User: The target is the Type I restriction enzyme R protein N-terminal domain-containing protein from Sordariomycetes.

Target sequence: MAFRLPQQEEKVGTYMEDPEFEWLIQNRLVAGQSEAQTNRVWIMILTDIFKRANGYSTGSEMTFGDGRADLFTAHVVVRTRHKEMKFLIVECKPPNQEGQDEVWETAAKQLHGYLMAIASPNRKFGAISVRKYVRFYELVDDEYSVDCKGDGNVYRLDRQCQSVTAKLLYFQSHHLPAQF

Starting binder, a 75-residue minibinder: MSLKEQLKAKLANLKPELEKMTPDEIEKFIAKYESLHIEVFLDDDNDEEDDQLFVKITRRAKRALRKKRKEAAAQ

Structure prediction before any mutation:
């Protein structure tokens, strides 16, 4: 009962709508494959959601603070000069690390440090992906705490593609300050 | 005085200034600097160092606010 494959209508509007992409998720995010396959899949997901035509840029292996994040997404605003508003970081782990709580905890600490290093005025969001699973986070720095807070859910890329897509679309719609 | 010089000066004196403020004053301070950061960013009058200085100022103010609210709740 846990995670059934999505029906065709549940794939519409998501990365799973593309059968070649579905094949990559099913066949490359498996034990024995490297972290590079996780990075590859996430580059495709991020560029599909955060389109270049809408002013978004996705990059890899960028320095944030004292470390280097696997993937980041920025919104490029052009006024008199190009301004890059980094707002999303995705940390990818090798598929063989699935099920290790220490991997998730270590990655969350890394993600927190990366998000703290982003100086744009945007809300800062993150994701950690291991094999076919992903967890989503936000850097919360308010009057009560400064935390990289997860939403308490683990999503599976292939079977919960609507939820993953909805989460990323939420980030697209809500990273800019209200004054924008 | 340049924006960068103003931000550096504010940051250098910020701790004793925040200690004298009420929680309401700190909330207004945070709102002011977040709004200014956005305005400067949209007008393209800043560089990355300016952005870093804005973030440092607002984060210190938020920490001070959290501390003052925690102290008030303990009374």
């Amino acid at each position: 009962m846990a995670f059934r494959l999505p029906q065709q209508e549940e794939k519409v509007g998501t990365y799973m709508e593309d059968p070649e992409f579905e094949w990559l998720i099913q066949n490359r995010l498996v034990a024995g494959q490297s972290e590079a396959q996780t990075n590859r899949v996430w580059i495709m997901i991020l560029t599909d959601i955060f389109k270049r035509a809408n002013g978004y840029s996705t990059g890899s292996e960028m320095t944030f603070g004292d470390g280097r994040a696997d993937l980041f997404t920025a919104h490029v605003v052009v006024r008199t000069r190009h301004k890059e508003m980094k707002f999303l970081i995705v940390e990818c782990k090798p598929p063989n690390q699935e099920g290790q709580d220490e991997v998730w905890e270590t990655a969350a600490k890394q993600l927190h440090g990366y998000l703290m290093a982003i100086a744009s005025p945007n809300r800062k969001f993150g994701a950690i992906s291991v094999r076919k699973y992903v967890r989503f986070y936000e850097l919360v720095d308010d009057e009560y705490s400064v935390d990289c807070k997860g939403d308490g859910n683990v999503y599976r890329l292939d079977r919960q593609c609507q939820s993953v897509t909805a989460k990323l679309l939420y980030f697209q719609s809500h990273h800019l300050p209200a004054q924008f | 005085m340049s924006l960068k010089e103003q931000l550096k000066a504010k940051l250098a004196n910020l701790k004793p200034e925040l200690e004298k403020m009420t929680p309401d004053e700190i909330e207004k301070f945070i709102a002011k600097y977040e709004s200014l950061h956005i305005e400067v960013f949209l007008d393209d009058d800043n560089d990355e160092e300016d952005d870093q200085l804005f973030v440092k100022i607002t984060r210190r103010a938020k920490r001070a606010l959290r501390k003052k609210r925690k102290e008030a709740a303990a009374q």

The structures and outcomes here are all computed: they are a model's predictions, judged by how it scores the interface, not measurements. Take the mutant F41Q + D45E first, with F41 on helix 2 and D45 in the loop after it. What does it change?

Expert: In the starting design, F41 packs against the target's K83, M85 and P121, while D45 touches nothing on the target. The double mutant is predicted to be tolerated, scoring about level, so the starting design remains the working design. Q41 only grazes K83 and P121, and E45 is as idle as D45 was. Elsewhere, binder residues A31 and E34 gain contacts with the target's Q179 and P177, which may offset what F41 gave up.

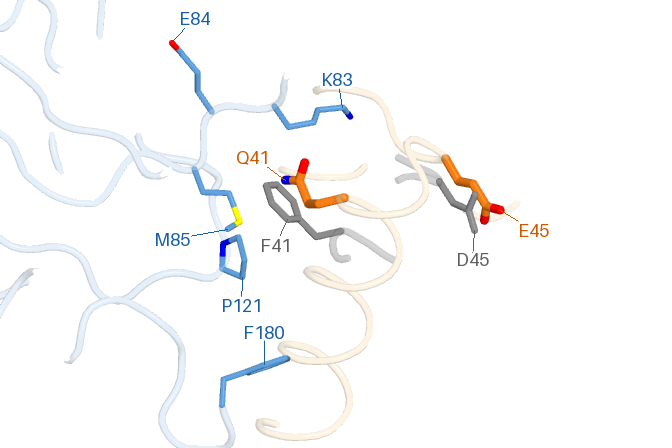
Close-up of F41Q + D45E, with the old side chains in gray, the new ones in orange and the target's K83, E84, M85, P121 and F180 in blue. In every panel, a dashed line is a polar contact in that particular model; the description keeps to bonds found in a majority of the models.

User: Now Q52K + V55H + R59F, all on helix 3.

Expert: Q52 barely meets the target's A119, and V55 packs against that same alanine. R59 lies on M116, and its side chain hydrogen-bonds to M116's backbone. The triple mutant is predicted to bind more tightly, a plain gain, so all three substitutions enter the working design. H55 stays against A119 and its side chain adds hydrogen bonds to the backbone of I118 and S120. F59 covers M116, L139, D141 and D142, while K52 touches nothing. A likely reason is that an aromatic side chain suits nonpolar M116 and L139 better than a charged one, though the three changes are not separated.

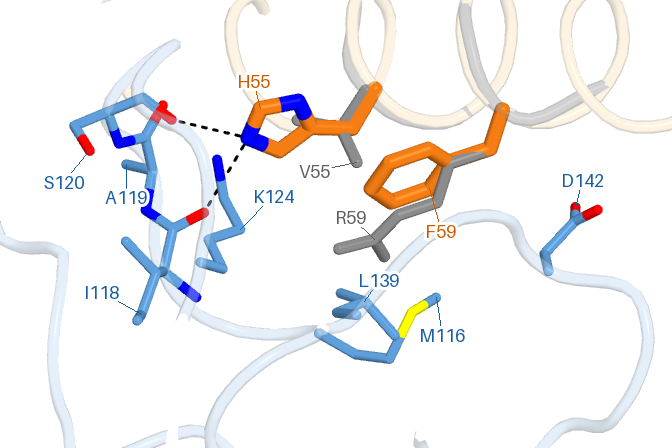
Close-up of V55H and R59F, the old binder laid onto the new pose, with the target's M116, I118, A119, S120, K124, L139 and D142.

User: What about F41H + D44N, on helix 2 and in the loop?

Expert: F41 now packs on the target's M85, A119, S120 and P121, and its backbone hydrogen-bonds to K83. D44 packs on R81 and hydrogen-bonds to T80. The calculation strongly disfavors this mutant, and the working design stands. The model finds no placement it trusts, so there are no new contacts to read. One plausible factor is that N44 lacks the negative charge that D44 holds near R81.

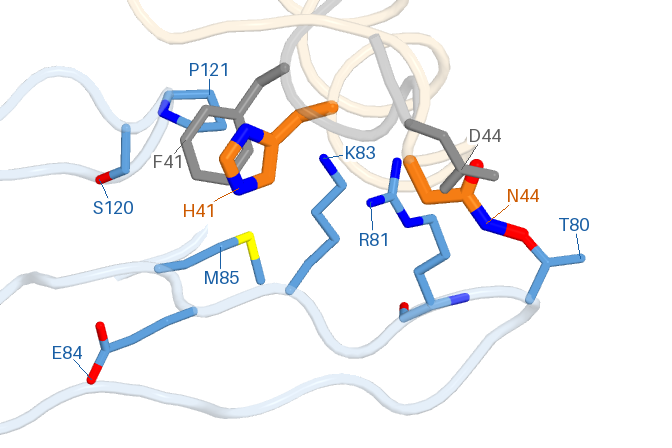
Close-up of F41H + D44N, with the target's T80, R81, K83, E84, M85, S120 and P121.

User: And F41I + F59K?

Expert: F41 has the contacts just described, and F59 covers the target's M116, L139, D141 and D142. This mutant scores far below the working design, which is kept. Again the model offers no reliable pose. K59 would put a charge where a nonpolar side chain had covered M116 and L139, which may be part of the problem. I41's share is unknown.

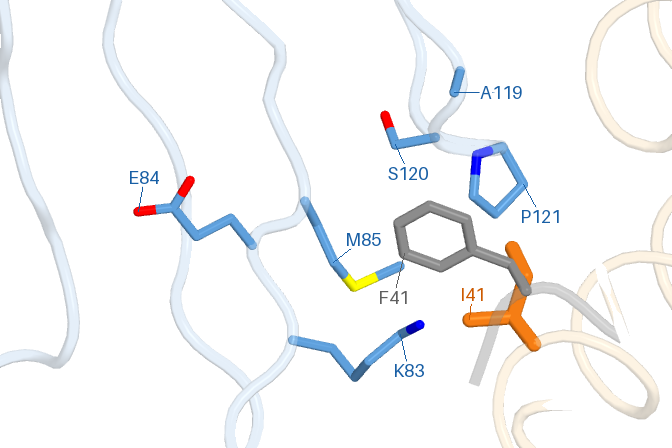
Close-up of F41I, the variant laid onto the earlier design's pose, with the target's K83, E84, M85, A119, S120 and P121.

User: Try F59H + R60V + R63I, three positions along helix 3.

Expert: Besides F59's contacts, R60 just reaches the target's D142 and R63 packs on E143. The triple mutant is predicted to be badly damaging, so none of it is carried forward. H59 hydrogen-bonds to D141 and meets V146, but leaves M116 and L139. V60 touches nothing, and I63 rests on D142 and E143. The likely cost is lost nonpolar cover at position 59, which one polar contact doesn't repay.

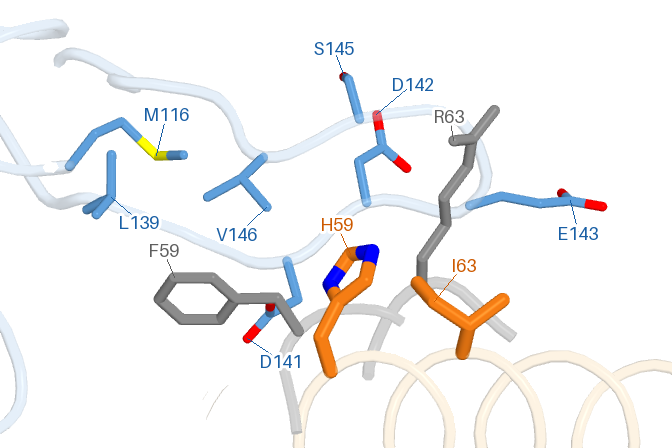
Close-up of F59H and R63I, with the target's M116, L139, D141, D142, E143, S145 and V146.

User: F59M + K62R keeps to the same helix. How does it fare?

Expert: F59 covers M116, L139, D141 and D142 on the target, and K62 only skims V140 and D141. This pair is strongly favored by the calculation, a large gain, and both substitutions join the working design. M59 keeps all four of F59's contacts, while R62 now packs on D141. H55's side chain also hydrogen-bonds to the backbone of M116, in place of S120. The closer approach of a positive R62 to a negative D141 may help, but nothing here separates it from the effect of M59.

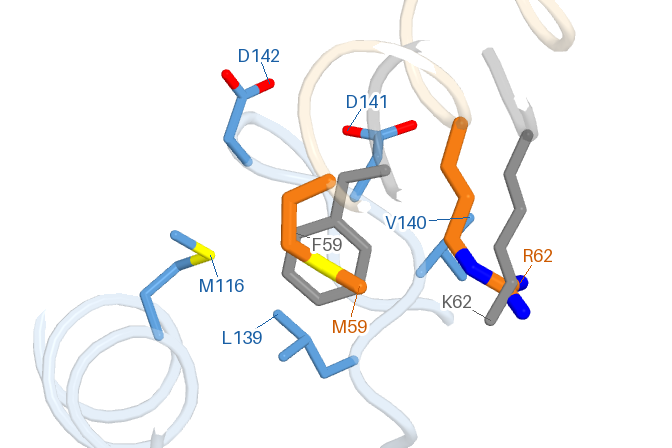
Close-up of F59M + K62R, with the target's M116, L139, V140, D141 and D142.

User: Consider L42F + D44Y + R62N.

Expert: L42, on helix 2, packs on the target's F180, and its backbone hydrogen-bonds to T80. D44 forms a salt bridge with R81, and R62 packs on D141. The mutant is predicted to bind much more weakly, and the working design is unchanged. F42 actually spreads over more of the target, adding V77, R79, K83 and M85. Y44, however, hardly meets R81, and N62 touches nothing. Losing charge opposite both R81 and D141 probably outweighs the larger contact at position 42.

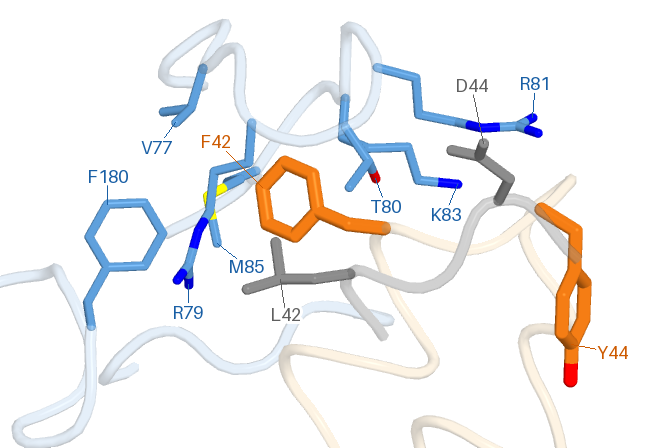
Close-up of L42F + D44Y, with the target's V77, R79, T80, R81, K83, M85 and F180.

User: D51L + F54L + A74K changes helix 3 in places that seem quieter.

Expert: They are: D51 only brushes the target's A119, and F54 and A74 touch nothing. Even so, the mutant falls far below the working design, which stays. L51 packs on A119, and L54 and K74 remain clear of the target. Meanwhile H55 loses its contact with A119 and its hydrogen bonds to the backbone of M116 and I118. That loss fits the poorer score, but the contacts don't show why these substitutions cause it.

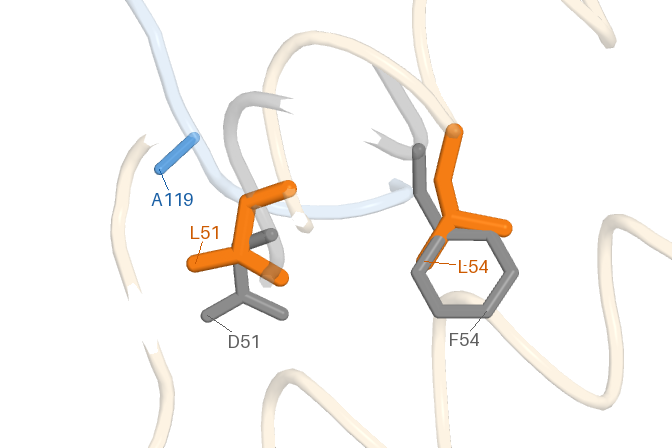
Close-up of D51L and F54L, with the target's A119.

User: S35A + D44F + R62H?

Expert: S35, on helix 2, lightly touches the target's Q179. D44 pairs with R81, and R62 packs on D141. The calculation heavily disfavors the combination, so the working design holds. The binder shifts on the target. H62 still packs on D141 and hydrogen-bonds to it, and A35 grazes F180, but F44 leaves R81, keeping only a backbone hydrogen bond to K83. An uncharged ring cannot replace D44's salt bridge, a likely part of the loss.

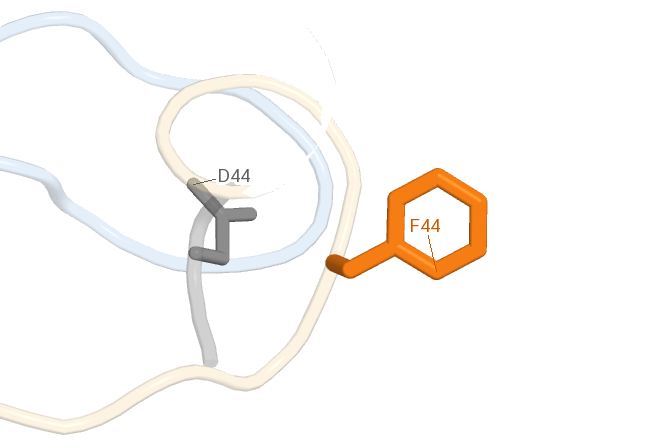
Close-up of D44F, the old binder laid onto the new pose, with no target residue close enough to be drawn.

User: How about M59R + R62K + A72E, all on helix 3?

Expert: M59 covers the target's M116, L139, D141 and D142, R62 packs on D141, and A72 faces no target residue. The mutant is predicted to weaken binding greatly, and nothing is adopted. R59 keeps D141 and picks up V146, but abandons M116 and L139. K62 scarcely reaches D141, and E72 is idle. The charged R59 probably fails to replace M59's nonpolar cover.

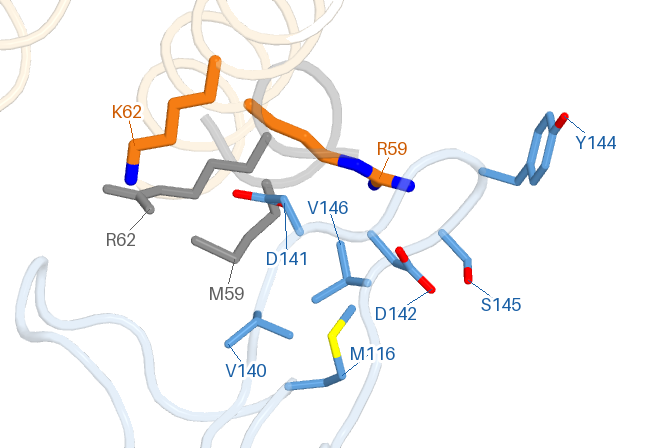
Close-up of M59R + R62K, with the target's M116, V140, D141, D142, Y144, S145 and V146.

User: D43N + R66E touches the loop and helix 3.

Expert: D43's backbone hydrogen-bonds to the target's K83. R66 forms a salt bridge with D141 and packs on Y144. This mutant scores far lower, leaving the working design in place. The binder shifts, and neither N43 nor E66 holds a steady contact. K15, on helix 1, finds a new salt bridge with E143. A negative E66 would be expected to repel D141, which may explain much of the drop.

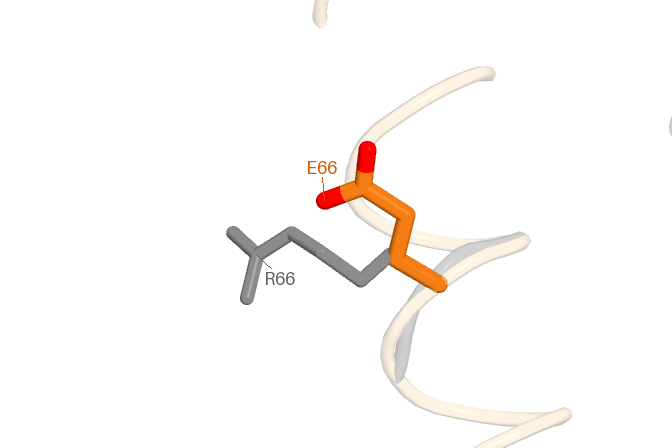
Close-up of R66E, the old binder laid onto the new pose, with no target residue close enough to be drawn.

User: And L42K + D44L + R66H?

Expert: L42 packs on the target's F180, D44 pairs with R81, and R66 pairs with D141. The prediction is strongly damaging, and the working design carries on. K42 stays on F180, and its side chain hydrogen-bonds to the backbone of Q179. H66 keeps Y144 and a hydrogen bond to D141, but L44 barely meets R81. Binder residues R63 and K67 also lose salt bridges to D142 and E143. Fewer charge pairs overall is the likeliest reason.

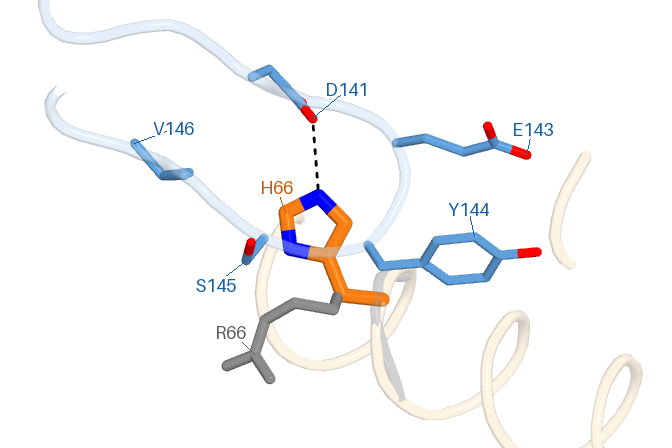
Close-up of R66H, the old binder laid onto the new pose, with the target's D141, E143, Y144, S145 and V146.

User: L42E + M59R + R60Y?

Expert: L42 lies on the target's F180, M59 covers M116 and L139 along with D141 and D142, and R60 just touches D142. The mutant is predicted to bind far more weakly, and the working design is retained. The model commits to no pose, so no contacts can be compared. Charged side chains replacing nonpolar ones at both 42 and 59 are a reasonable suspicion.

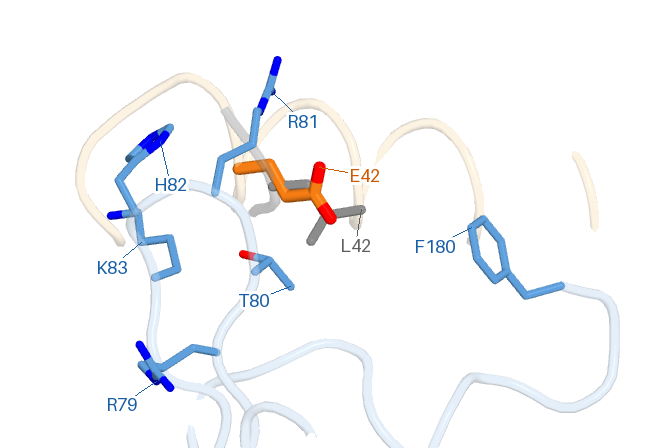
Close-up of L42E, with the target's R79, T80, R81, H82, K83 and F180.

User: H55N + R60H + R63E, again on helix 3.

Expert: H55's side chain hydrogen-bonds to the backbone of the target's M116 and I118. R60 skims D142, and R63 forms salt bridges with D142 and E143. The calculation puts this mutant well below the working design, which remains. N55 makes hydrogen bonds of its own, to K124 and the backbone of A119 and S120, and H60 makes one to D141. E63 keeps only a contact with D141, and the salt bridges from R66 and K67 vanish. A negative E63 facing an acidic stretch is the probable fault.

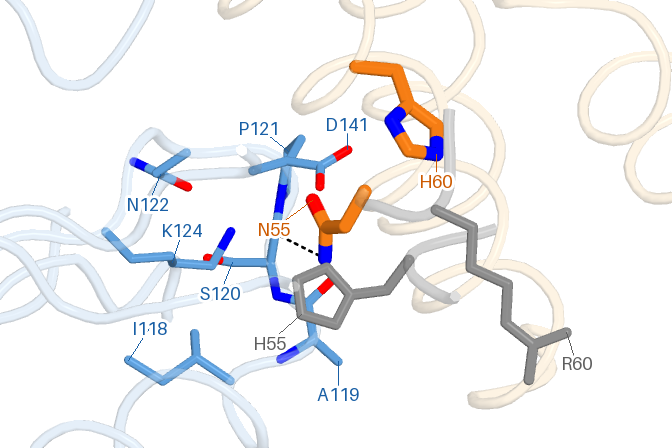
Close-up of H55N + R60H, with the target's I118, A119, S120, P121, N122, K124 and D141.

User: What of K15P + F41Y + M59L?

Expert: K15 touches nothing on the target. F41 packs on K83, M85, S120 and P121, with its backbone hydrogen-bonded to K83, and M59 has its usual four contacts. The mutant is predicted to be highly disadvantageous, so the working design stands. Y41 keeps the packing but loses the backbone hydrogen bond, L59 loses L139, and H55 lets go of M116. Proline is a poor fit within a helix, so P15 may disturb helix 1, but no single substitution can be blamed.

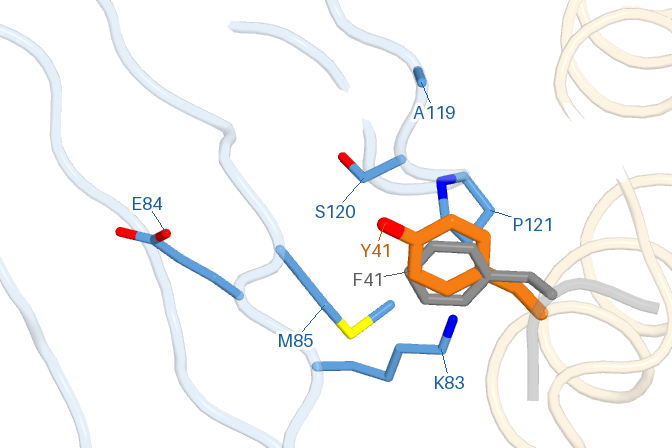
Close-up of F41Y, with the target's K83, E84, M85, A119, S120 and P121.

User: Which design comes out on top?

Expert: The working design from F59M + K62R. Relative to the start it carries Q52K, V55H, R59M and K62R, and it is predicted to bind far more tightly.

Final sequence: MSLKEQLKAKLANLKPELEKMTPDEIEKFIAKYESLHIEVFLDDDNDEEDDKLFHKITMRARRALRKKRKEAAAQ

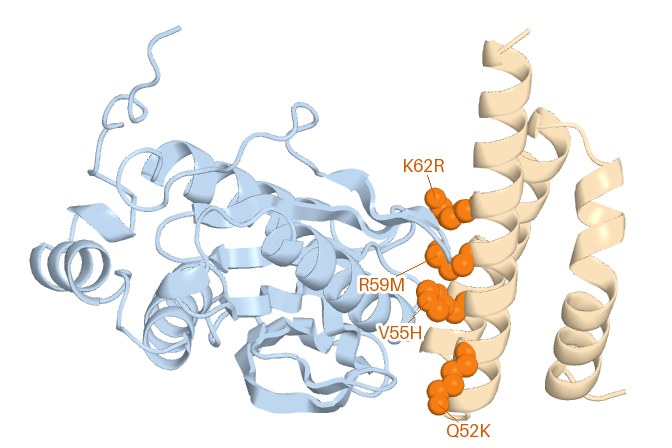
The whole final complex, with the target in pale blue, the binder in pale orange and the side chains that differ from the start as orange spheres.

User: So what does this target want from a binder?

Expert: The predictions favor a nonpolar side chain at position 59, over the target's M116 and L139. Methionine is in the best design and phenylalanine in the earlier gain, while the mutants with lysine, arginine, histidine or leucine there all fall, always alongside other changes.

Further along helix 3, they favor positive charge facing the acidic stretch D141 to E143: R62, R63, R66 and K67. Avoid acids at 63 and 66. Neutral replacements at 62, 63 and 66 also appear only in losing mutants.

At 55, histidine suits the exposed backbone around M116 and I118. In the loop, keep D44 acidic opposite R81, since asparagine, tyrosine, phenylalanine and leucine all sit in poor mutants.

On helix 2, keep L42 against F180 and F41 near M85 and P121. Glutamine at 41 was tolerated in the starting design, but histidine, isoleucine and tyrosine came with large losses later. Most of these substitutions were tested together, so each preference is a lead, not a proven rule. Nor is a residue free to change just because it misses the target, as D51L + F54L + A74K suggests.